Engineer: The surface this nanobody covers is a helix and the neighbouring strand edge of hydrogenase maturation factor HypA.

The target sequence: MHEWALAESVIKTAVEHAARGKLRSVSEVAVFLGELQSIDKEIFAFALAELVKSSFKGLSGCKFRLLAEPAAFKCKACSKEFTLKVLKKTEEEAENIHFIPEMAHTFLKCPRCKSPDFDITAGRGVSIKFIKGEA

The starting nanobody: QVQLQESGGGLVQAGGSLRLSCAASGINSGNSDLAWYRQTPGKQRERIAIIYINGEINYVDSVKGRFTISRDDAKNTMYLQMNSLIPEDTAVYYCNLDKFRGLVIIDFWGRGTQVTVSS

Co-folded model of the target and the binder:
């Protein structure tokens, strides 16, 4: 259900951006799926295809590329930038506990200063990376 | 849940060989482009070998003749045979699967495996 709403939002955003860019046709839309976004990629892909068929036929033949967007953080206390890869490595070394990326931001600490106060700078939500087409 | 898991990395002497495996679970690797990438610290991830959906295989020049990409559909697994290893091959190696659902392409990545080639 929420995959369908996200897919529709992506398509509407793509159409809006193509219109602003005065594109006559859109051949490719690259979509970032944030590492922190809980989403079933298969359901999302199916929803995109079905919505194009039923409601957005002007995008018929358009390729959608679904890319993983890595989560990125910036410590508010010391400005250290870090990713989940650094933290997952530590978690996997301890007790064979597997890190669940979608919930990681609720208990993360800066790897330098151990502050729990950080900004999420990438990897949240669903966004358009680029649109390709002809003017 | 889709997961790609690399294995077979480790420490090896220059001139040695390693075979990397990438096991896919939660997805059939059919109808996909299958690739190996590698990354050294501070550099962008580089695609070094690919099996396209149509069966064509390409390598970057730096690994041609030394590395062989292959797949075993029955085991849902992709391989990278790495021969004549040199210290410059030291990197984290990632498997990549781009699944085609008509015109929608879903990009999947493994977590990576470290390969270290000592001189």
């Amino acid at each position: 259900m929420h995959e369908w709403a996200l897919a529709e939002s992506v398509i509407k955003t793509a159409v809006e951006h193509a219109a602003r860019g005065k594109l006559r046709s859109v051949s490719e839309v690259a979509v970032f799926l944030g590492e922190l976004q809980s989403i079933d990629k298969e359901i999302f892909a199916f929803a995109l295809a079905e919505l194009v068929k039923s409601s957005f036929k002007g995008l018929s033949g358009c390729k959608f590329r679904l890319l993983a967007e890595p989560a990125a953080f910036k410590c508010k206390a010391c400005s250290k930038e870090f990713t989940l890869k650094v933290l997952k490595k530590t978690e996997e070394e301890a007790e064979n506990i597997h890190f669940i990326p979608e919930m990681a931001h609720t208990f993360l600490k800066c790897p330098r200063c151990k502050s729990p106060d950080f900004d999420i700078t990438a990897g949240r939500g669903v966004s358009i990376k680029f649109i390709k087409g002809e003017a | 849940q889709v997961q790609l898991q690399e294995s077979g990395g480790g420490l090896v002497q220059a001139g040695g060989s390693l075979r990397l495996s990438c096991a896919a679970s939660g997805i059939n690797s059919g109808n996909s482009d299958l690739a190996w990438y590698r990354q050294t610290p501070g550099k962008q991830r580089e695609r070094i070998a690919i099996i396209y959906i149509n069966g064509e295989i390409n390598y970057v020049d730096s690994v041609k003749g030394r590395f062989t990409i292959s797949r075993d559909d029955a085991k849902n697994t992709m391989y990278l045979q790495m021969n004549s290893l040199i210290p410059e091959d030291t990197a984290v190696y990632y498997c990549n699967l781009d699944k085609f659902r008509g015109l929608v392409i879903i990009d999947f990545w493994g977590r990576g495996t470290q390969v270290t080639v000592s001189s």

Numbering runs sequentially along each chain, with no antibody scheme. How do the two meet?

Analyst: All structures and changes in binding here are computed predictions, unconfirmed by measurement. The binder's CDR3 lies along the target strand, where L103, I105 and D107 pair backbone to backbone with target F64 and L66. Binder V104, I106 and F108 rest against the helix, around target K41, E42 and A45. Salt bridges join binder D98 to target R65 and binder R101 to target E42.

Engineer: With that design as the baseline, take L103S/I105L, both in CDR3. Beyond their backbone bonds, L103 touches target G61 and C62, and I105 lies against target R65.

Analyst: The mutant ranks far worse, with no reliable placement on the target. Serine gives up hydrophobic surface, and leucine lacks the beta branching that suits a strand. Either might matter, and the pair cannot separate them.

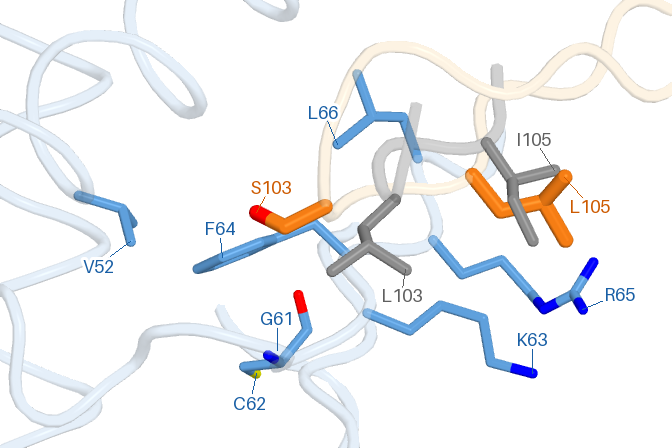
L103S/I105L on the baseline pose near target G61, C62 and R65, with old side chains gray, new ones orange and target residues blue. Here and below, any dashes link polar atoms that lie close in one sampled model; only those that persist from model to model count as bonds in the text.

Engineer: What about I105P alone? The I105 backbone hydrogen-bonds to target F64 and L66.

Analyst: It is strongly disfavored by the calculation, and the binder's position becomes uncertain. Proline has no amide hydrogen to donate and restricts the backbone, so it probably interrupts the strand pairing.

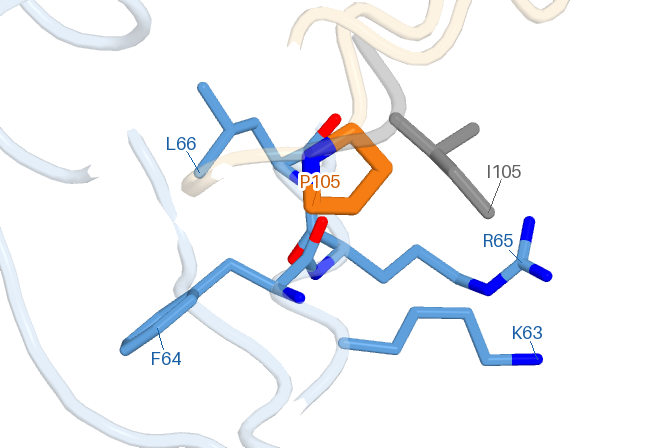
I105P overlaid on the baseline pose beside target F64, R65 and L66.

Engineer: How does I105F/D107L fare? I105 contacts target R65, while D107 touches target L67 and bonds through its backbone to K41 and L66.

Analyst: It ranks much worse. No dependable complex emerges, so contacts cannot show whether the aromatic ring, the replacement of aspartate or both are responsible.

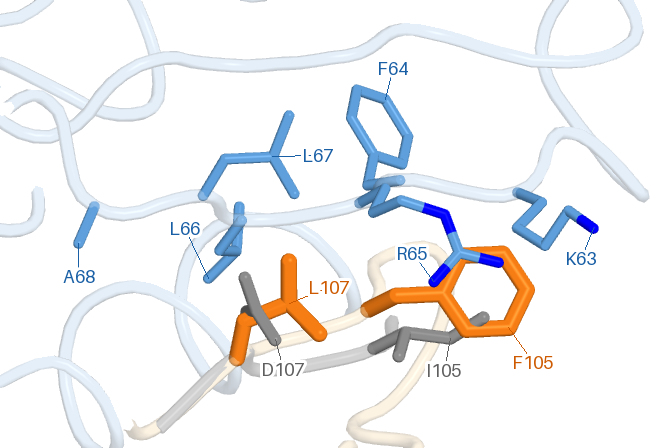
I105F/D107L placed on the baseline pose along target K63 to A68.

Engineer: And I105M, replacing the isoleucine that pairs with target F64 and L66 and leans on R65?

Analyst: The ranking is about unchanged, and the baseline stays. The pose shifts, however: M105 pairs with the backbone of target I131 and G133 and lies against F130 and K132. Backbone pairing is not very sequence-specific, which may let CDR3 settle on another stretch. A similar rank can hide a different interface.

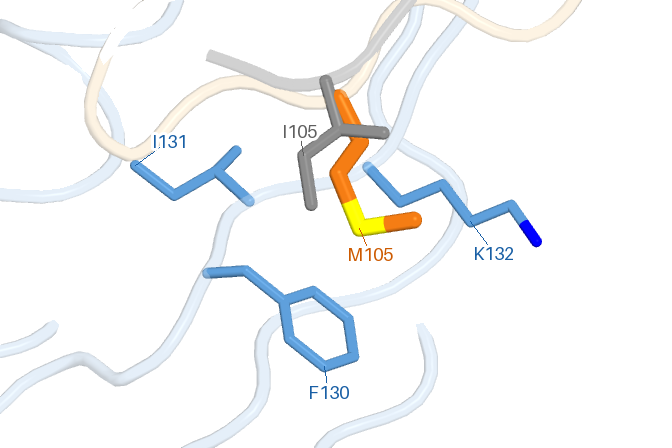
I105M near target F130, I131 and K132, with the old binder laid onto the new pose.

Engineer: Consider V104I/I105E. Binder V104 sits among target A45, F64 and L66, and I105 is beside target R65.

Analyst: The calculation heavily disfavors it and gives no trustworthy pose. Glutamate might seem a partner for R65, but it is a poorer strand former than isoleucine. The extra carbon at 104 could also crowd the space between helix and strand.

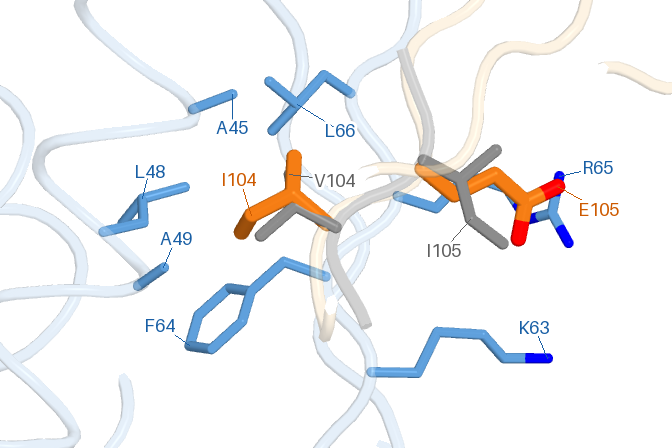
V104I/I105E on the baseline pose, with target A45, F64, R65 and L66.

Engineer: What happens with R101K? That CDR3 arginine forms the salt bridge to target E42.

Analyst: This mutant ranks far worse, without a well-defined binding mode. Lysine keeps the charge, so positive charge alone appears insufficient here. Side-chain shape may matter, though there are no contacts to confirm it.

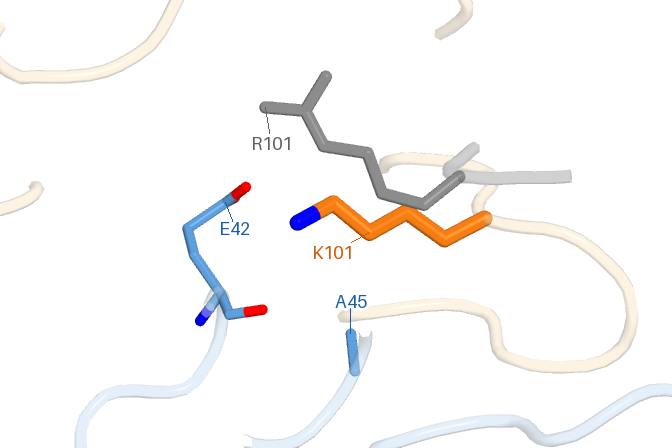
R101K superimposed on the baseline pose near target E42 and A45.

Engineer: Take I105W/D107M, where the original side chains touch target R65 and L67, respectively.

Analyst: It is sharply disfavored, and its placement is unresolved. Both replacements are larger and may be hard to fit along the paired strands, but this mutant does not isolate either.

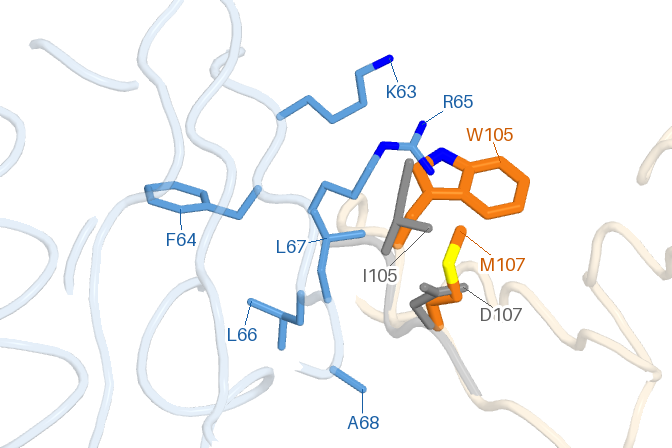
I105W/D107M overlaid on the baseline pose beside target R65, L66 and L67.

Engineer: How about I27V/I105K? I27, in CDR1, only grazes target E42, and I105 rests on target R65.

Analyst: It ranks far below the baseline, with no credible pose. Lysine would put a positive charge beside R65, so repulsion is plausible, although shortening residue 27 may contribute.

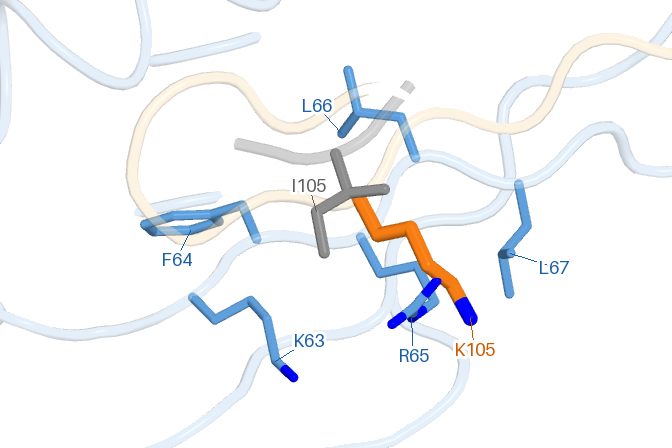
I105K on the baseline pose along target K63 to L67.

Engineer: What of L103G/I106F? L103 contacts target G61 and C62, while I106 meets the target helix at K41, E42 and A45.

Analyst: The pair is strongly disfavored, and the model cannot place it reliably. Phenylalanine may be too bulky against the helix, or glycine may loosen the loop in this combination.

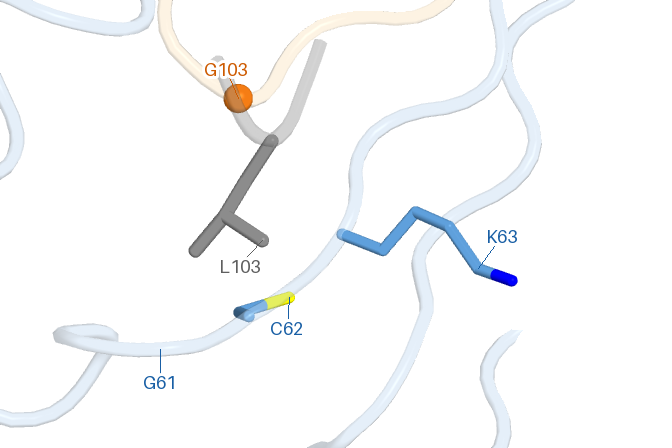
L103G placed on the baseline pose near target G61, C62 and K63.

Engineer: And V104I/I106P? Both original residues touch target A45, with V104 also reaching F64 and L66, and I106 reaching K41 and E42.

Analyst: That ranks much worse and leaves the pose uncertain. Proline could distort the paired segment and sacrifice helix packing, but its effect is entangled with that of V104I.

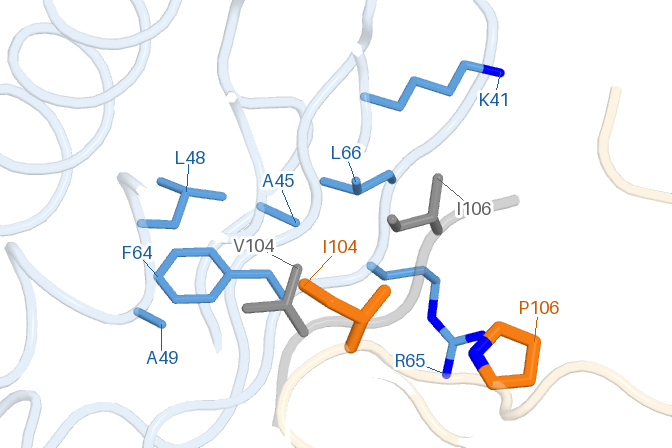
V104I/I106P with target K41, A45, F64 and L66.

Engineer: R101P/V104I changes the arginine bridging to target E42 and the valine between target A45, F64 and L66. How does it rank?

Analyst: Far worse, with no settled placement. Proline removes the charge and may bend the loop unsuitably. Every mutant containing V104I ranks poorly, which casts suspicion on it, but each carries another mutation too.

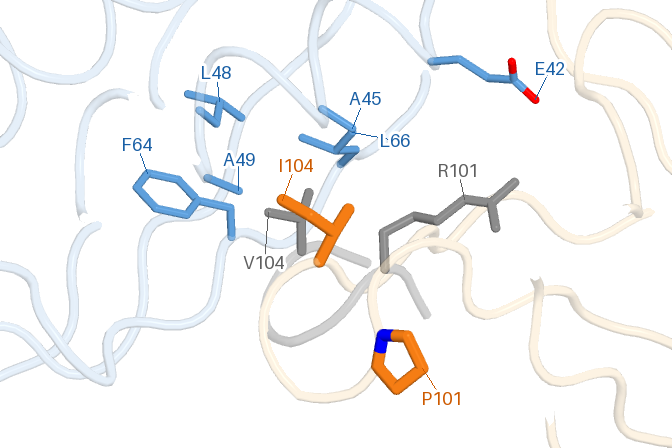
R101P/V104I beside target E42, A45, F64 and L66.

Engineer: What does I105W do by itself, at the strand position that lies against target R65?

Analyst: The calculation disfavors it heavily and finds no dependable pose. Tryptophan therefore suffices for a large loss without D107M. Its rigid bulk probably fits poorly, whereas flexible methionine can find another arrangement.

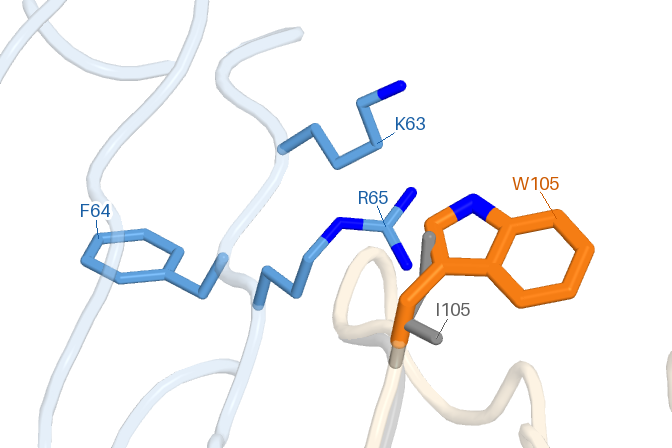
I105W on the baseline pose near target K63, F64 and R65.

Engineer: Consider L103D. The leucine touches target G61 and C62, and its backbone bonds to F64.

Analyst: It ranks about level with the baseline and is not carried forward. The pose shifts, and D103 keeps the backbone bond to target F64 while losing the side-chain packing. That suggests the backbone matters more here than the leucine's contacts.

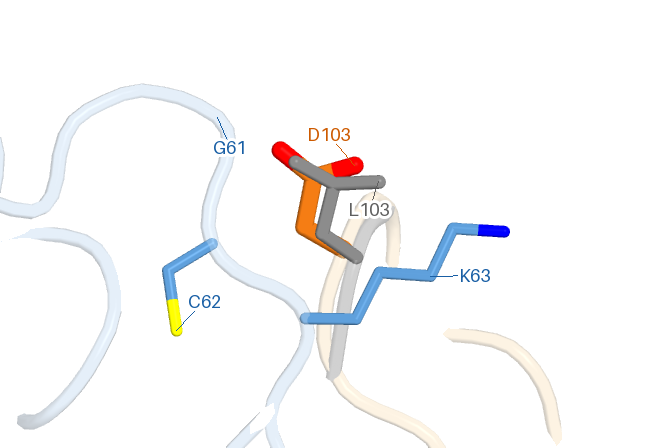
L103D beside target G61, C62 and K63.

Engineer: How about R101I, replacing the salt-bridge partner of target E42?

Analyst: This mutant ranks better and becomes the baseline. In a shifted pose, I101 lies against target E42 and A45, and binder V104 gains contact with target A49. A branched hydrophobic side chain can cover alanine and the carbon stem of glutamate. That fit seems to outweigh the salt bridge, and lysine may be unable to offer it.

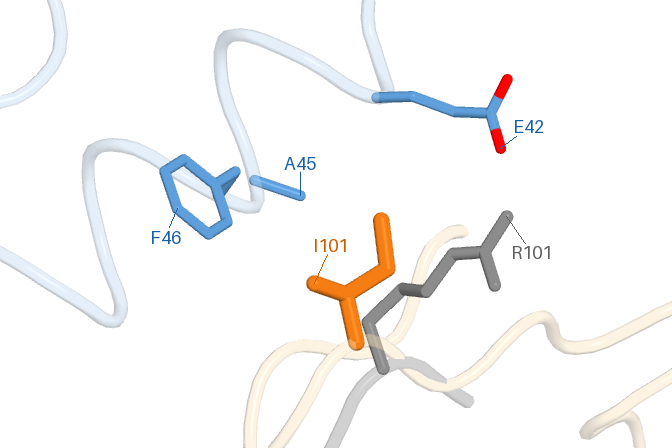
R101I with target E42, A45 and F46.

Engineer: On that baseline, take L103G/D107V. L103 now touches target G61, C62 and K63, and D107 touches L67; their backbones pair with F64 and L66.

Analyst: The pair is favored by the calculation and joins R101I in the baseline. Both positions keep their backbone pairing, and V107 rests on target R65 as well as L67. Binder I105 loses its R65 contact, and framework R111 comes near target K88, a like charge.

Valine's strand preference and added packing plausibly help, while glycine fits the idea that leucine is dispensable at 103. Neither mutation appears alone, so neither can take the credit.

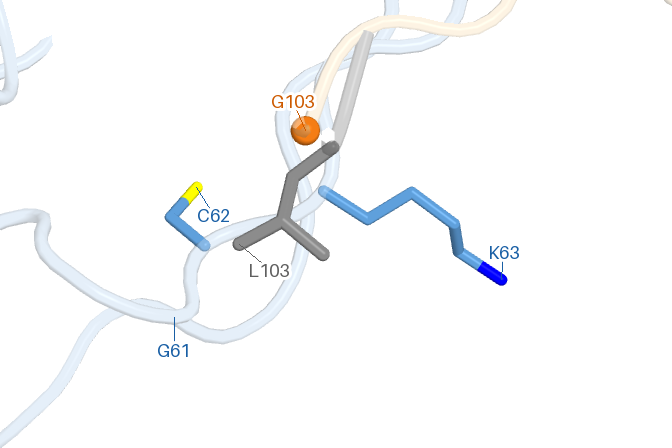
L103G near target G61, C62 and K63.

Engineer: What about I27L/G102E? In this baseline, I27 lies against target E42, and G102 in CDR3 just brushes target A49.

Analyst: It ranks far worse, so the baseline holds. The binder adopts a different pose in which neither new residue keeps a consistent target contact. Glutamate may crowd the helix or restrict a turn that glycine allows, though I27L could also be involved.

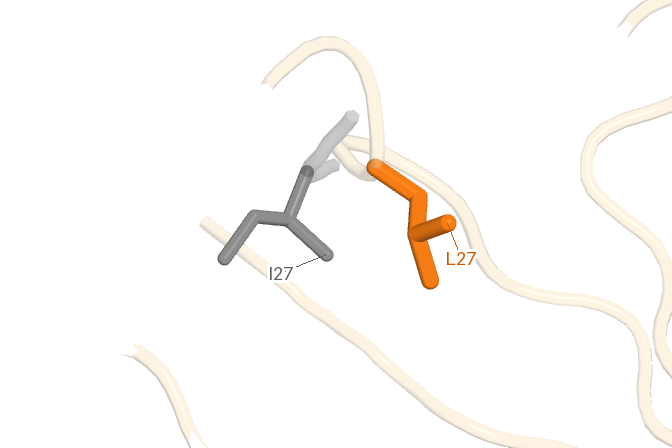
I27L with the old binder laid onto the new pose and no target residue close enough to draw.

Engineer: And I53L/G103R? I53, in CDR2, has no persistent target contact, and G103 bonds to the backbone of target F64.

Analyst: The calculation strongly disfavors it, and it is not kept. In a different pose, R103 pairs with the backbone of target G133, lies against G133 and E134, and forms a salt bridge with E134. L53 still makes no lasting contact. Arginine may draw the loop toward a competing site, although its effect is not isolated.

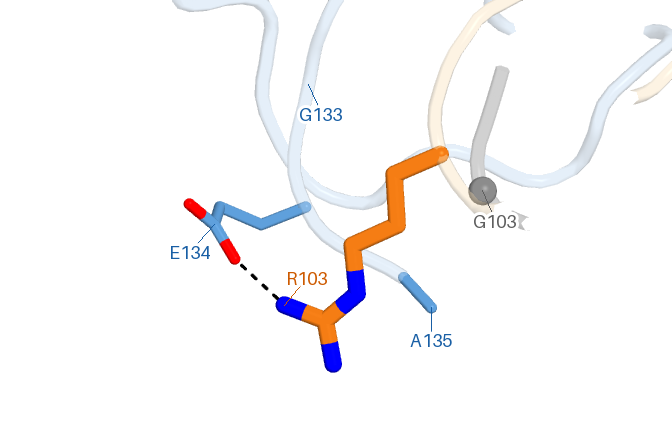
G103R near target G133, E134 and A135, with the old binder laid onto the new pose.

Engineer: Which design ranks best overall?

Analyst: R101I/L103G/D107V, which ranks far better than the start and has a confidently predicted interface.

Its sequence: QVQLQESGGGLVQAGGSLRLSCAASGINSGNSDLAWYRQTPGKQRERIAIIYINGEINYVDSVKGRFTISRDDAKNTMYLQMNSLIPEDTAVYYCNLDKFIGGVIIVFWGRGTQVTVSS

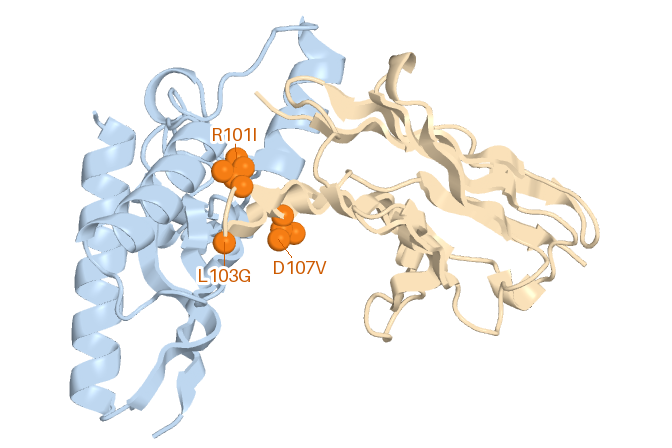
The whole final complex, with the target pale blue, the binder pale orange and the side chains changed by R101I/L103G/D107V as orange spheres.

Engineer: So what does this target want from a binder?

Analyst: The predictions favor a CDR3 that extends the target's sheet and lays compact hydrophobic side chains against its helix. Binder positions 103, 105 and 107 supply the backbone pairing with target F64 and L66. Glycine suffices at 103 in the best design, where I105 touches target K63 and V107 covers R65 and L67.

On the helix side, the favored residues are beta-branched. Binder I101, the only improvement isolated by a single mutation, meets target E42, A45 and F46. Binder V104 nestles among target A45, L48, A49, F64 and L66, and binder I106 spans target K41, E42, A45 and L66. Around them, binder D98 keeps its salt bridge to target R65, while binder I27 and F108 touch target E42 and K41, respectively.

The predictions disfavor proline or tryptophan at binder 105 and lysine at 101. Charge at 105, larger residues at 102, 104 or 106, proline at 101 or 106, and arginine at 103 also look risky, though that evidence comes only from paired mutations.